Side-chain edits to a minibinder against an Actinoplanes polyketide cyclase/dehydrase/lipid transport protein

The site on this target is a helical stretch rich in leucine, valine and alanine, interspersed with lysines and bordered by loops and strands. A binder must cover its nonpolar surface without stranding polar groups away from water. All structures and effects on binding described here are computed estimates, untested by experiment.

Target sequence: MSTIHFTETSTATPEQLLAGITDFGPGRQELFANSSDAGLRVHGSGPDWADVTEGAGGVWERLRYDWSDPRRIVMTTTDSNLWGGNSGHTYTLTPLPDGTTRLDAVVVRDGKNLKGKVTGLLLGSVAKGALGKALHNTVKAIEARHAVAR

Starting binder: DDDDDDDDDDDLSELVEKLGEARAALDQGDDGFLDIFIEALEEHDSEAAREFLEIVSEDPDADREDIRDIVRIAIDIILNGAF

Co-folded model of the target and the binder:
């Protein structure tokens, strides 16, 4: 089991970040490299929740999204070829006095098999910098969508 | 995006380059992919390389196709930045 923490500061509002993170329409893969259009399937959704499968390459997971608190997006892994147990992600959005937003991401991966255990080991060690960069790129892509939408 | 050869992030850039080589070897069916992958891990994080080898060499259920699939997934996640 690995738990990884990332922090980003964004010029986007909490509402803009939430809208980007919870947009399961076409083009989501432009925001999230691990959610290819071919691997994305929406099983159900509501005003503050979604049940989706996301994947890219040889990894997929089914996630229950819950944003009943719009400042805390909880993504629970309910099925996966690699992840089990308490796996999931939590994004917390904190508005700052200067008008920016801090995003805190907590990523928990509990490998349920050999592939998951190895991959979880590598993500918590070798790939930690790459994961931080991926989150940064997601935040920048959301910002870019709203810079022209005024 | 800049697709330049700037090495300002030497550790990450070198890891990405070596993982690309391992992926190419894997896709060509070159069994040398595993040595390339392990060397890339050792140069970046020798403890992670040791733990990887312990996990895969001590698992009685691991076979060559499982190890190949594990390495492919790990490379793709590292290169694509999954989280």
């Amino acid at each position: 089991m690995s738990t990884i923490h990332f922090t980003e500061t964004s010029t986007a509002t909490p509402e803009q970040l939430l809208a980007g993170i919870t947009d399961f329409g076409p083009g989501r893969q432009e925001l999230f490299a691990n959610s290819s259009d071919a691997g994305l399937r929406v099983h159900g959704s509501g005003p503050d929740w979604a049940d989706v499968t996301e994947g890219a390459g040889g990894v997929w997971e089914r996630l229950r999204y819950d944003w009943s608190d719009p400042r805390r997006i909880v993504m629970t892994t309910t099925d996966s070829n690699l992840w089990g147990g308490n796996s999931g992600h939590t994004y917390t959005l904190t508005p700052l006095p200067d008008g920016t937003t801090r995003l805190d991401a907590v990523v928990v991966r509990d490998g349920k098999n050999l592939k998951g255990k190895v991959t979880g080991l590598l993500l918590g060690s070798v790939a930690k910098g790459a994961l931080g960069k991926a989150l940064h790129n997601t935040v920048k892509a959301i910002e870019a969508r709203h810079a022209v939408a005024r | 995006d800049d697709d330049d050869d700037d090495d300002d992030d030497d550790d990450l850039s070198e890891l990405v380059e070596k993982l690309g080589e391992a992926r190419a070897a894997l896709d060509q069916g070159d069994d040398g992919f595993l040595d390339i992958f392990i060397e890339a891990l050792e140069e970046h994080d020798s403890e992670a390389a040791r733990e990887f080898l312990e996990i895969v060499s001590e698992d009685p259920d691991a076979d060559r196709e499982d190890i190949r699939d594990i390495v492919r997934i790990a490379i793709d996640i590292i290169l694509n930045g999954a989280f």

Every edit is on the binder and is made on the running best, initially the starting design.

1. The Phe83 to Gln variant is predicted to associate about as readily as the running best, which stays unchanged. At the binder's C-terminus, Phe83 packs against target Phe32, Leu131 and Ala134, and its backbone hydrogen-bonds to Arg109. Gln83 has only a backbone hydrogen bond to target Asn137, so the ring appears dispensable at this stage.

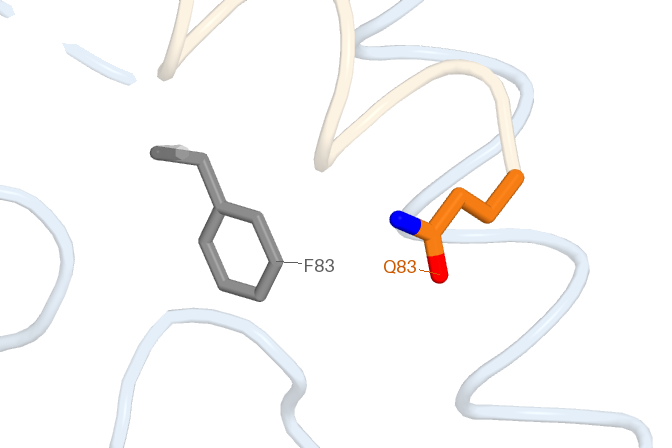
Phe83 to Gln, with the old binder overlaid on the new pose, the old side chain gray and the new one orange; no target residue (otherwise blue) is near enough to draw. These views use one predicted model apiece and draw its polar contacts as dashes; the text goes by what most predictions agree on, which may be fewer bonds.

2. Glu51 to Phe, Phe52 to Arg and Ile70 to Tyr are together expected to weaken binding and are dropped. The original residues, in helices 3 and 4, cover target Leu114, Lys115, Val118 and Leu121. The variant cannot be placed reliably; a charge or bulky ring facing Val118 is a plausible cause.

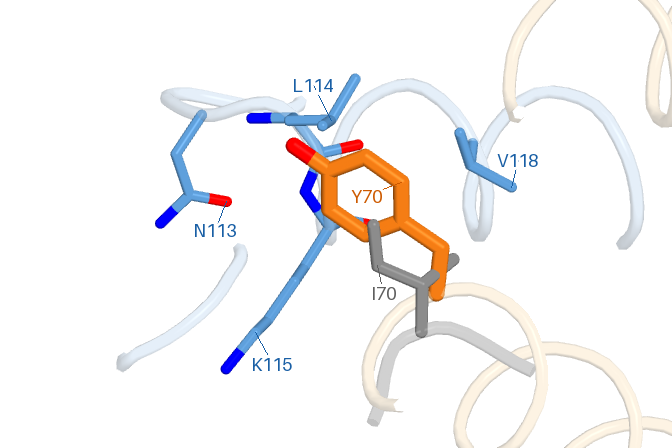
Ile70 to Tyr, overlaid on the earlier design's pose, with target Asn113, Leu114, Lys115 and Val118.

3. Asp9 to Ala with Phe83 to Gln seems not to matter for predicted binding, and neither is kept. Position 9, in helix 1, makes no lasting contact with either side chain. Gln83 also has none here, again suggesting that the starting design depends little on Phe83.

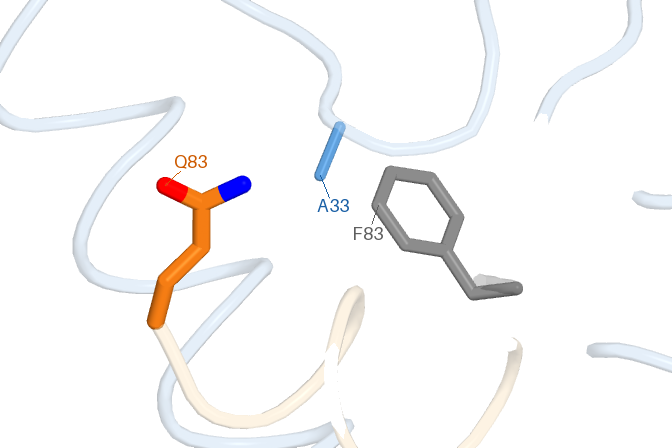
Phe83 to Gln, with the old binder overlaid on the new pose, near target Ala33.

4. Should Phe37 to Tyr, Ala62 to Ile and Gly81 to Pro be adopted, the target is expected to be held about equally tightly, so the running best stands. Position 37, in helix 2, still only grazes target Leu122. In the loops, Ile62 now rests on target Leu114, and Pro81 on Ala130, Leu131 and Ala134, where the smaller residues made little contact. The added packing brings no net gain.

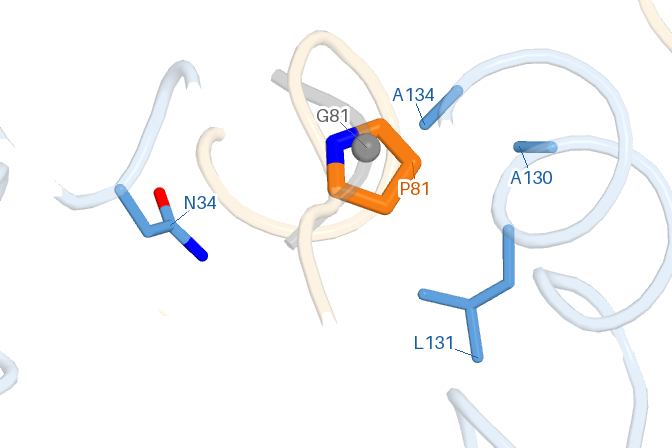
Gly81 to Pro, with target Asn34, Ala130, Leu131 and Ala134.

5. As for Asp3 to Leu with Ala74 to Asn, the binder ends up with better predicted binding, and both are kept. Position 3 has no stable contact before or after. In helix 4, Ala74 only brushes target Leu122, whereas Asn74 packs against Leu122 and Thr119 and hydrogen-bonds to the latter. Pairing an amide with this threonine probably helps, though the edit is not tested alone.

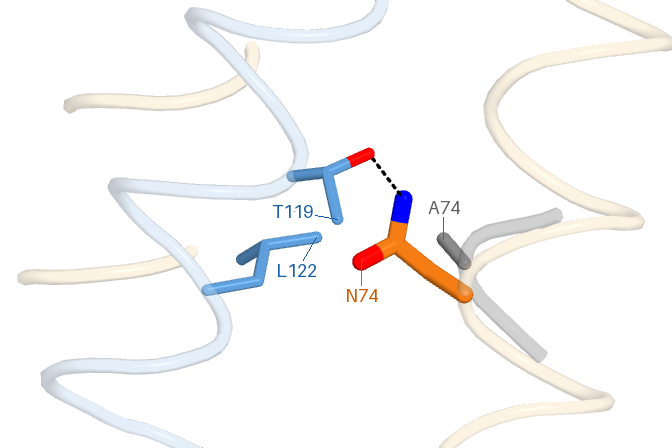
Ala74 to Asn, with target Thr119 and Leu122.

6. The variant with His44 to Met, Ile70 to Gln and Ala82 to Met is predicted to associate less readily and is dropped. Met44, in helix 2, still meets target Val126, and Met82 extends from target Ala33 to Asn34, Ala56 and Gly57. Gln70 gains a hydrogen bond to target Thr119 but gives up Leu114, while binder Asn74 loses its packing on Thr119. The new polar contact may not repay the lost nonpolar cover.

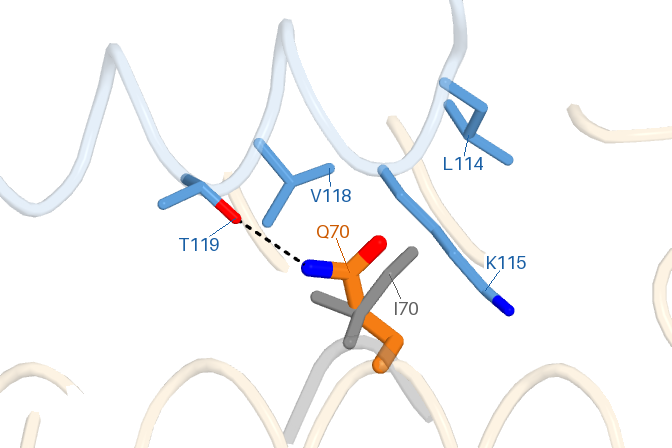
Ile70 to Gln, with target Leu114, Lys115, Val118 and Thr119.

7. Ile55 to Leu is expected to strengthen binding and joins the running best. This helix 3 residue keeps its contact with target Val118 and adds Leu121. The two side chains are isomers, so shape is the likely reason: leucine branches farther from the backbone and appears to span the patch better.

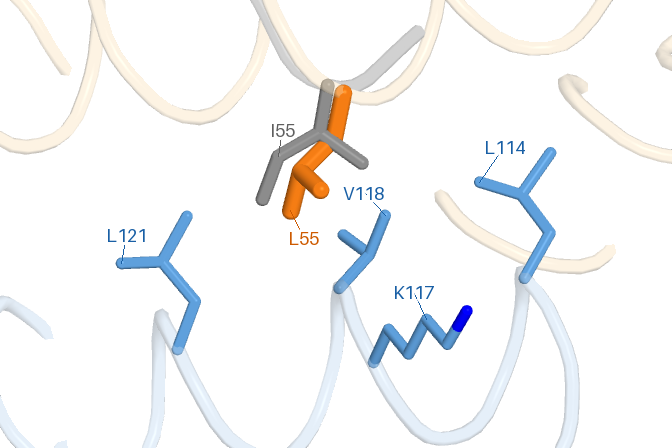
Ile55 to Leu, with target Leu114, Lys117, Val118 and Leu121.

8. Leu41 to Ile with Ile70 to Arg seems to hurt predicted binding greatly and is rejected. Leu41, in helix 2, lies on target Leu122 and Val126, and Ile70 on Leu114, Lys115 and Val118. No dependable pose emerges for the variant. Arginine would bring a positive charge to nonpolar surface beside a lysine, but the altered branching at 41 may also contribute.

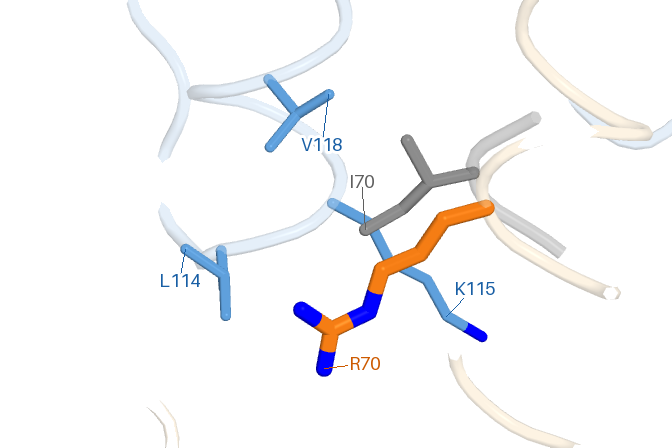
Ile70 to Arg, with target Leu114, Lys115 and Val118.

9. Should Asp45 to Phe and Asp69 to Glu be adopted, the modelled hold on the target is about the same, so neither is retained. Phe45, in a loop, turns a marginal contact with target Ser125 and Val126 into packing, but binder Leu15 and His44 lose Val126. Glu69, in helix 4, lacks the aspartate's salt bridge to target Lys115. Gains and losses may cancel.

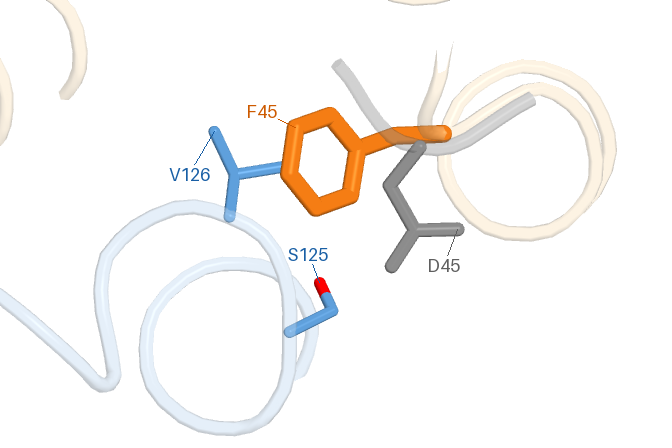
Asp45 to Phe, with target Ser125 and Val126.

10. As for Ala62 to Leu, the binder ends up with far worse predicted binding, and alanine stays. Leucine packs against target Leu114, which alanine scarcely reaches. The contacts do not explain the loss, and bulk alone is an unlikely answer, since variant 4 tolerates isoleucine here alongside other edits.

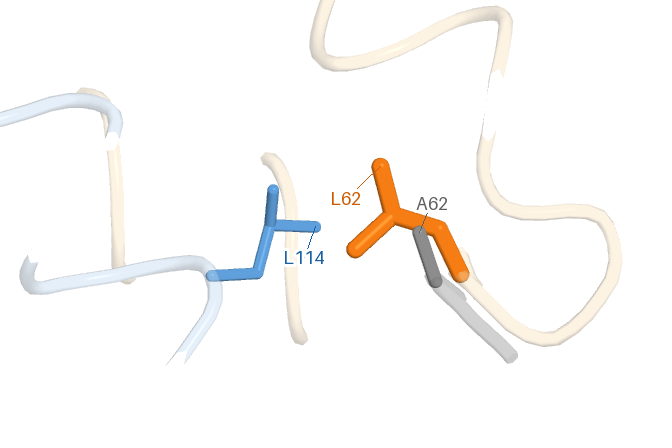
Ala62 to Leu, with target Leu114.

11. The variant with His44 to Leu and Phe83 to Tyr is predicted to associate less readily and is discarded. Leu44 stays on target Val126, although binder Leu15 loses it. Phe83 in the running best lies against target Leu123, Leu131 and Ala134, whereas Tyr83 packs only on Asn34. The hydroxyl may suit that nonpolar patch poorly, but glutamine was tolerated earlier, so the cause is uncertain.

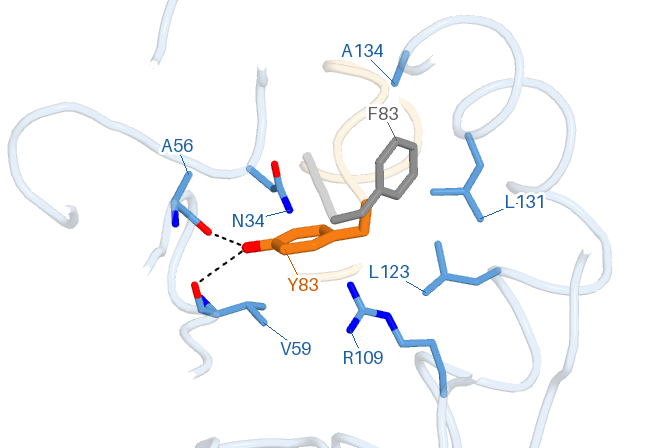
Phe83 to Tyr, with target residues including Asn34, Leu123, Leu131 and Ala134.

12. Ala48 to Ile, Leu55 to Phe and Asp59 to Thr are together expected to weaken binding sharply and are dropped. Ile48, in helix 3, gains packing on target Leu121 and Ser125. Phe55 keeps Val118 but trades Leu121 for Leu114, which binder Thr59 and Ile70 no longer hold. The larger side chains may shift how the helices seat.

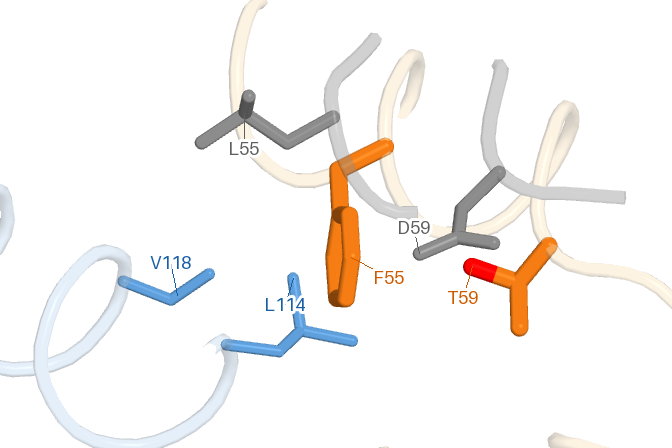
Leu55 to Phe and Asp59 to Thr, with the old binder overlaid on the new pose, near target Leu114 and Val118.

13. Asp69 to Glu with Gly81 to Pro seems to help predicted binding, and both are carried forward. Glu69 only skims target Lys115, without the former salt bridge, while Pro81 adds packing on Ala130 and Leu131. Binder Ile73, Ile77 and Phe83 gain target Lys115, Leu123 and Phe6, respectively. Proline may stiffen the C-terminal loop, but both edits occurred earlier in neutral variants, so context appears to matter.

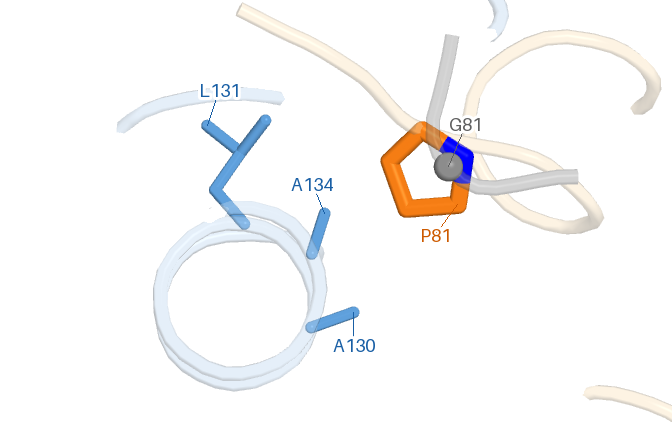
Gly81 to Pro, with target Ala130, Leu131 and Ala134.

14. Should Leu55 to Val and Asn80 to Met be adopted, the target is expected to be held more weakly, so both are rejected. Leu55 now packs on target Lys117 and Val118, whereas valine hardly reaches Leu114 and Val118, probably because it is too short. Loop position 80 stays marginal to target Ala33, and binder Ile73 and Pro81 lose Lys115 and Leu131, respectively.

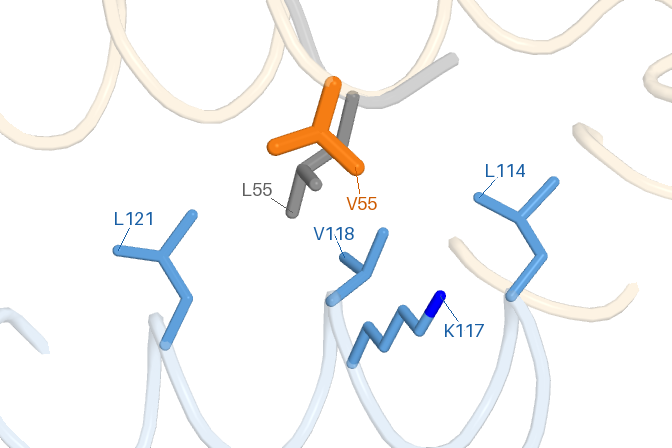
Leu55 to Val, with target Leu114, Lys117, Val118 and Leu121.

15. As for Asn74 to Leu with Ala82 to Asn, the binder ends up with far worse predicted binding, and the running best stands. Leu74 keeps target Leu122 but loses the packing and hydrogen bond at Thr119, while Asn82 keeps target Ala33 but loses Asn34. Leaving the threonine hydroxyl without its partner may account for part of the drop.

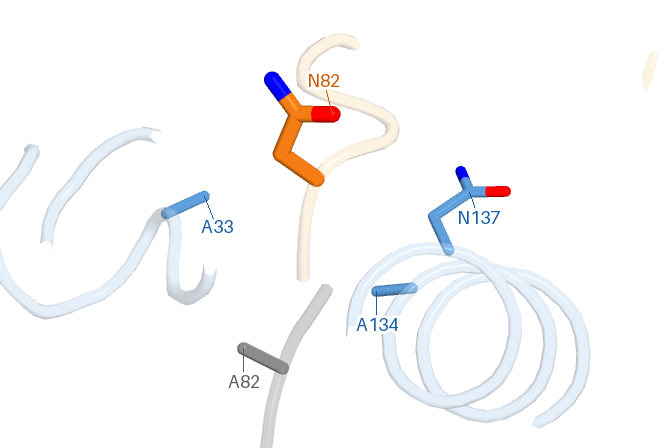
Ala82 to Asn, with the old binder overlaid on the new pose, near target Ala33, Ala134 and Asn137.

16. The variant with Val56 to Ile and Pro81 to Met is predicted to associate less readily and is dropped. Position 56, in helix 3, remains peripheral. Met81 adds target Leu123 to the proline's contacts, but binder Ile77 loses Leu123, and Ala82 loses target Ala33 and Asn34. The longer, flexible residue may displace its neighbors.

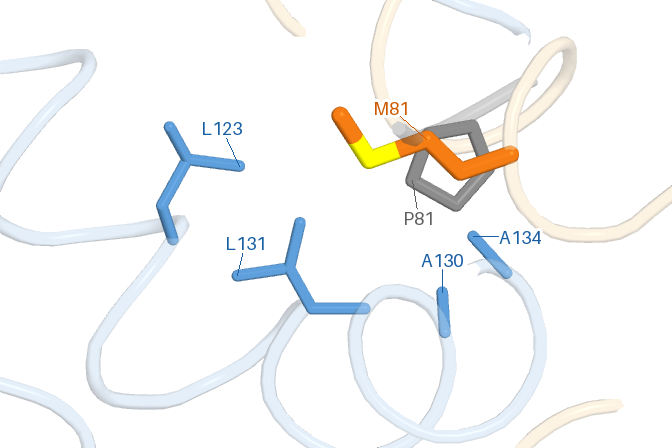
Pro81 to Met, with target Leu123, Ala130, Leu131 and Ala134.

17. His44 to Ile, Asp63 to Thr and Ala82 to Ser are together expected to strengthen binding and are kept. Ile44 packs on target Val126 without the histidine's hydrogen bond to its backbone, and loop position 63 still has no lasting contact. Ser82 adds packing on target Phe32 and hydrogen bonds to the Ala33 backbone, Asn34 and, through its own backbone, Arg109. Binder Phe37 gains target Leu122, and the Phe83 backbone bonds to His89. A small hydroxyl plausibly suits this loop, though its share is not isolated.

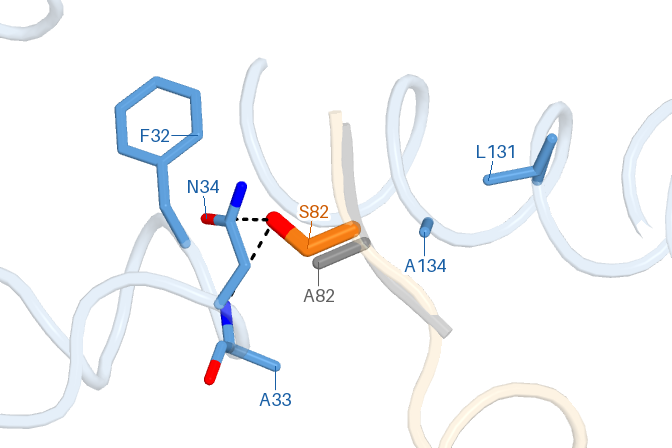
Ala82 to Ser, with target Phe32, Ala33, Asn34, Leu131 and Ala134.

Variant 17 is the best overall, with a confidently modelled interface and far better predicted binding than the start. It carries Leu3, Ile44, Leu55, Thr63, Glu69, Asn74, Pro81 and Ser82.

Final binder: DDLDDDDDDDDLSELVEKLGEARAALDQGDDGFLDIFIEALEEIDSEAAREFLELVSEDPDATREDIREIVRINIDIILNPSF

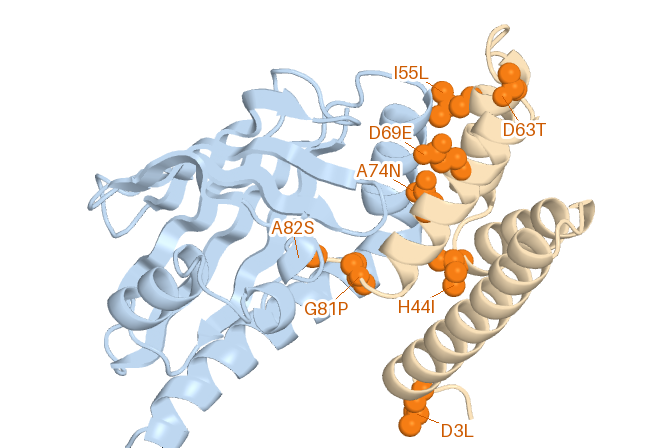
The final complex, with the target pale blue, the binder pale orange and side chains that differ from the start as orange spheres.

The predictions favor nonpolar cover of target Leu114, Val118, Leu122 and Val126, supplied chiefly by binder Leu41, Ile44, Phe52, Leu55 and Ile70. Leucine at 55 is the only gain traced to a single edit. They also favor polar partners in specific places: Asn74 at target Thr119, and Ser82 at the Phe32 to Asn34 loop. In the final model, binder Asp9 and Glu69 form salt bridges to target Lys133 and Lys115, and Pro81 and Phe83 share target Leu131.

The predictions disfavor leucine at 62. Less certainly, because these edits came in combinations, they disfavor tyrosine, glutamine or arginine at 70, valine or phenylalanine at 55, leucine at 74, methionine at 81, and methionine or asparagine at 82. Extra contact alone is a poor guide, and the favored side chains are mostly those that fit without displacing their neighbors.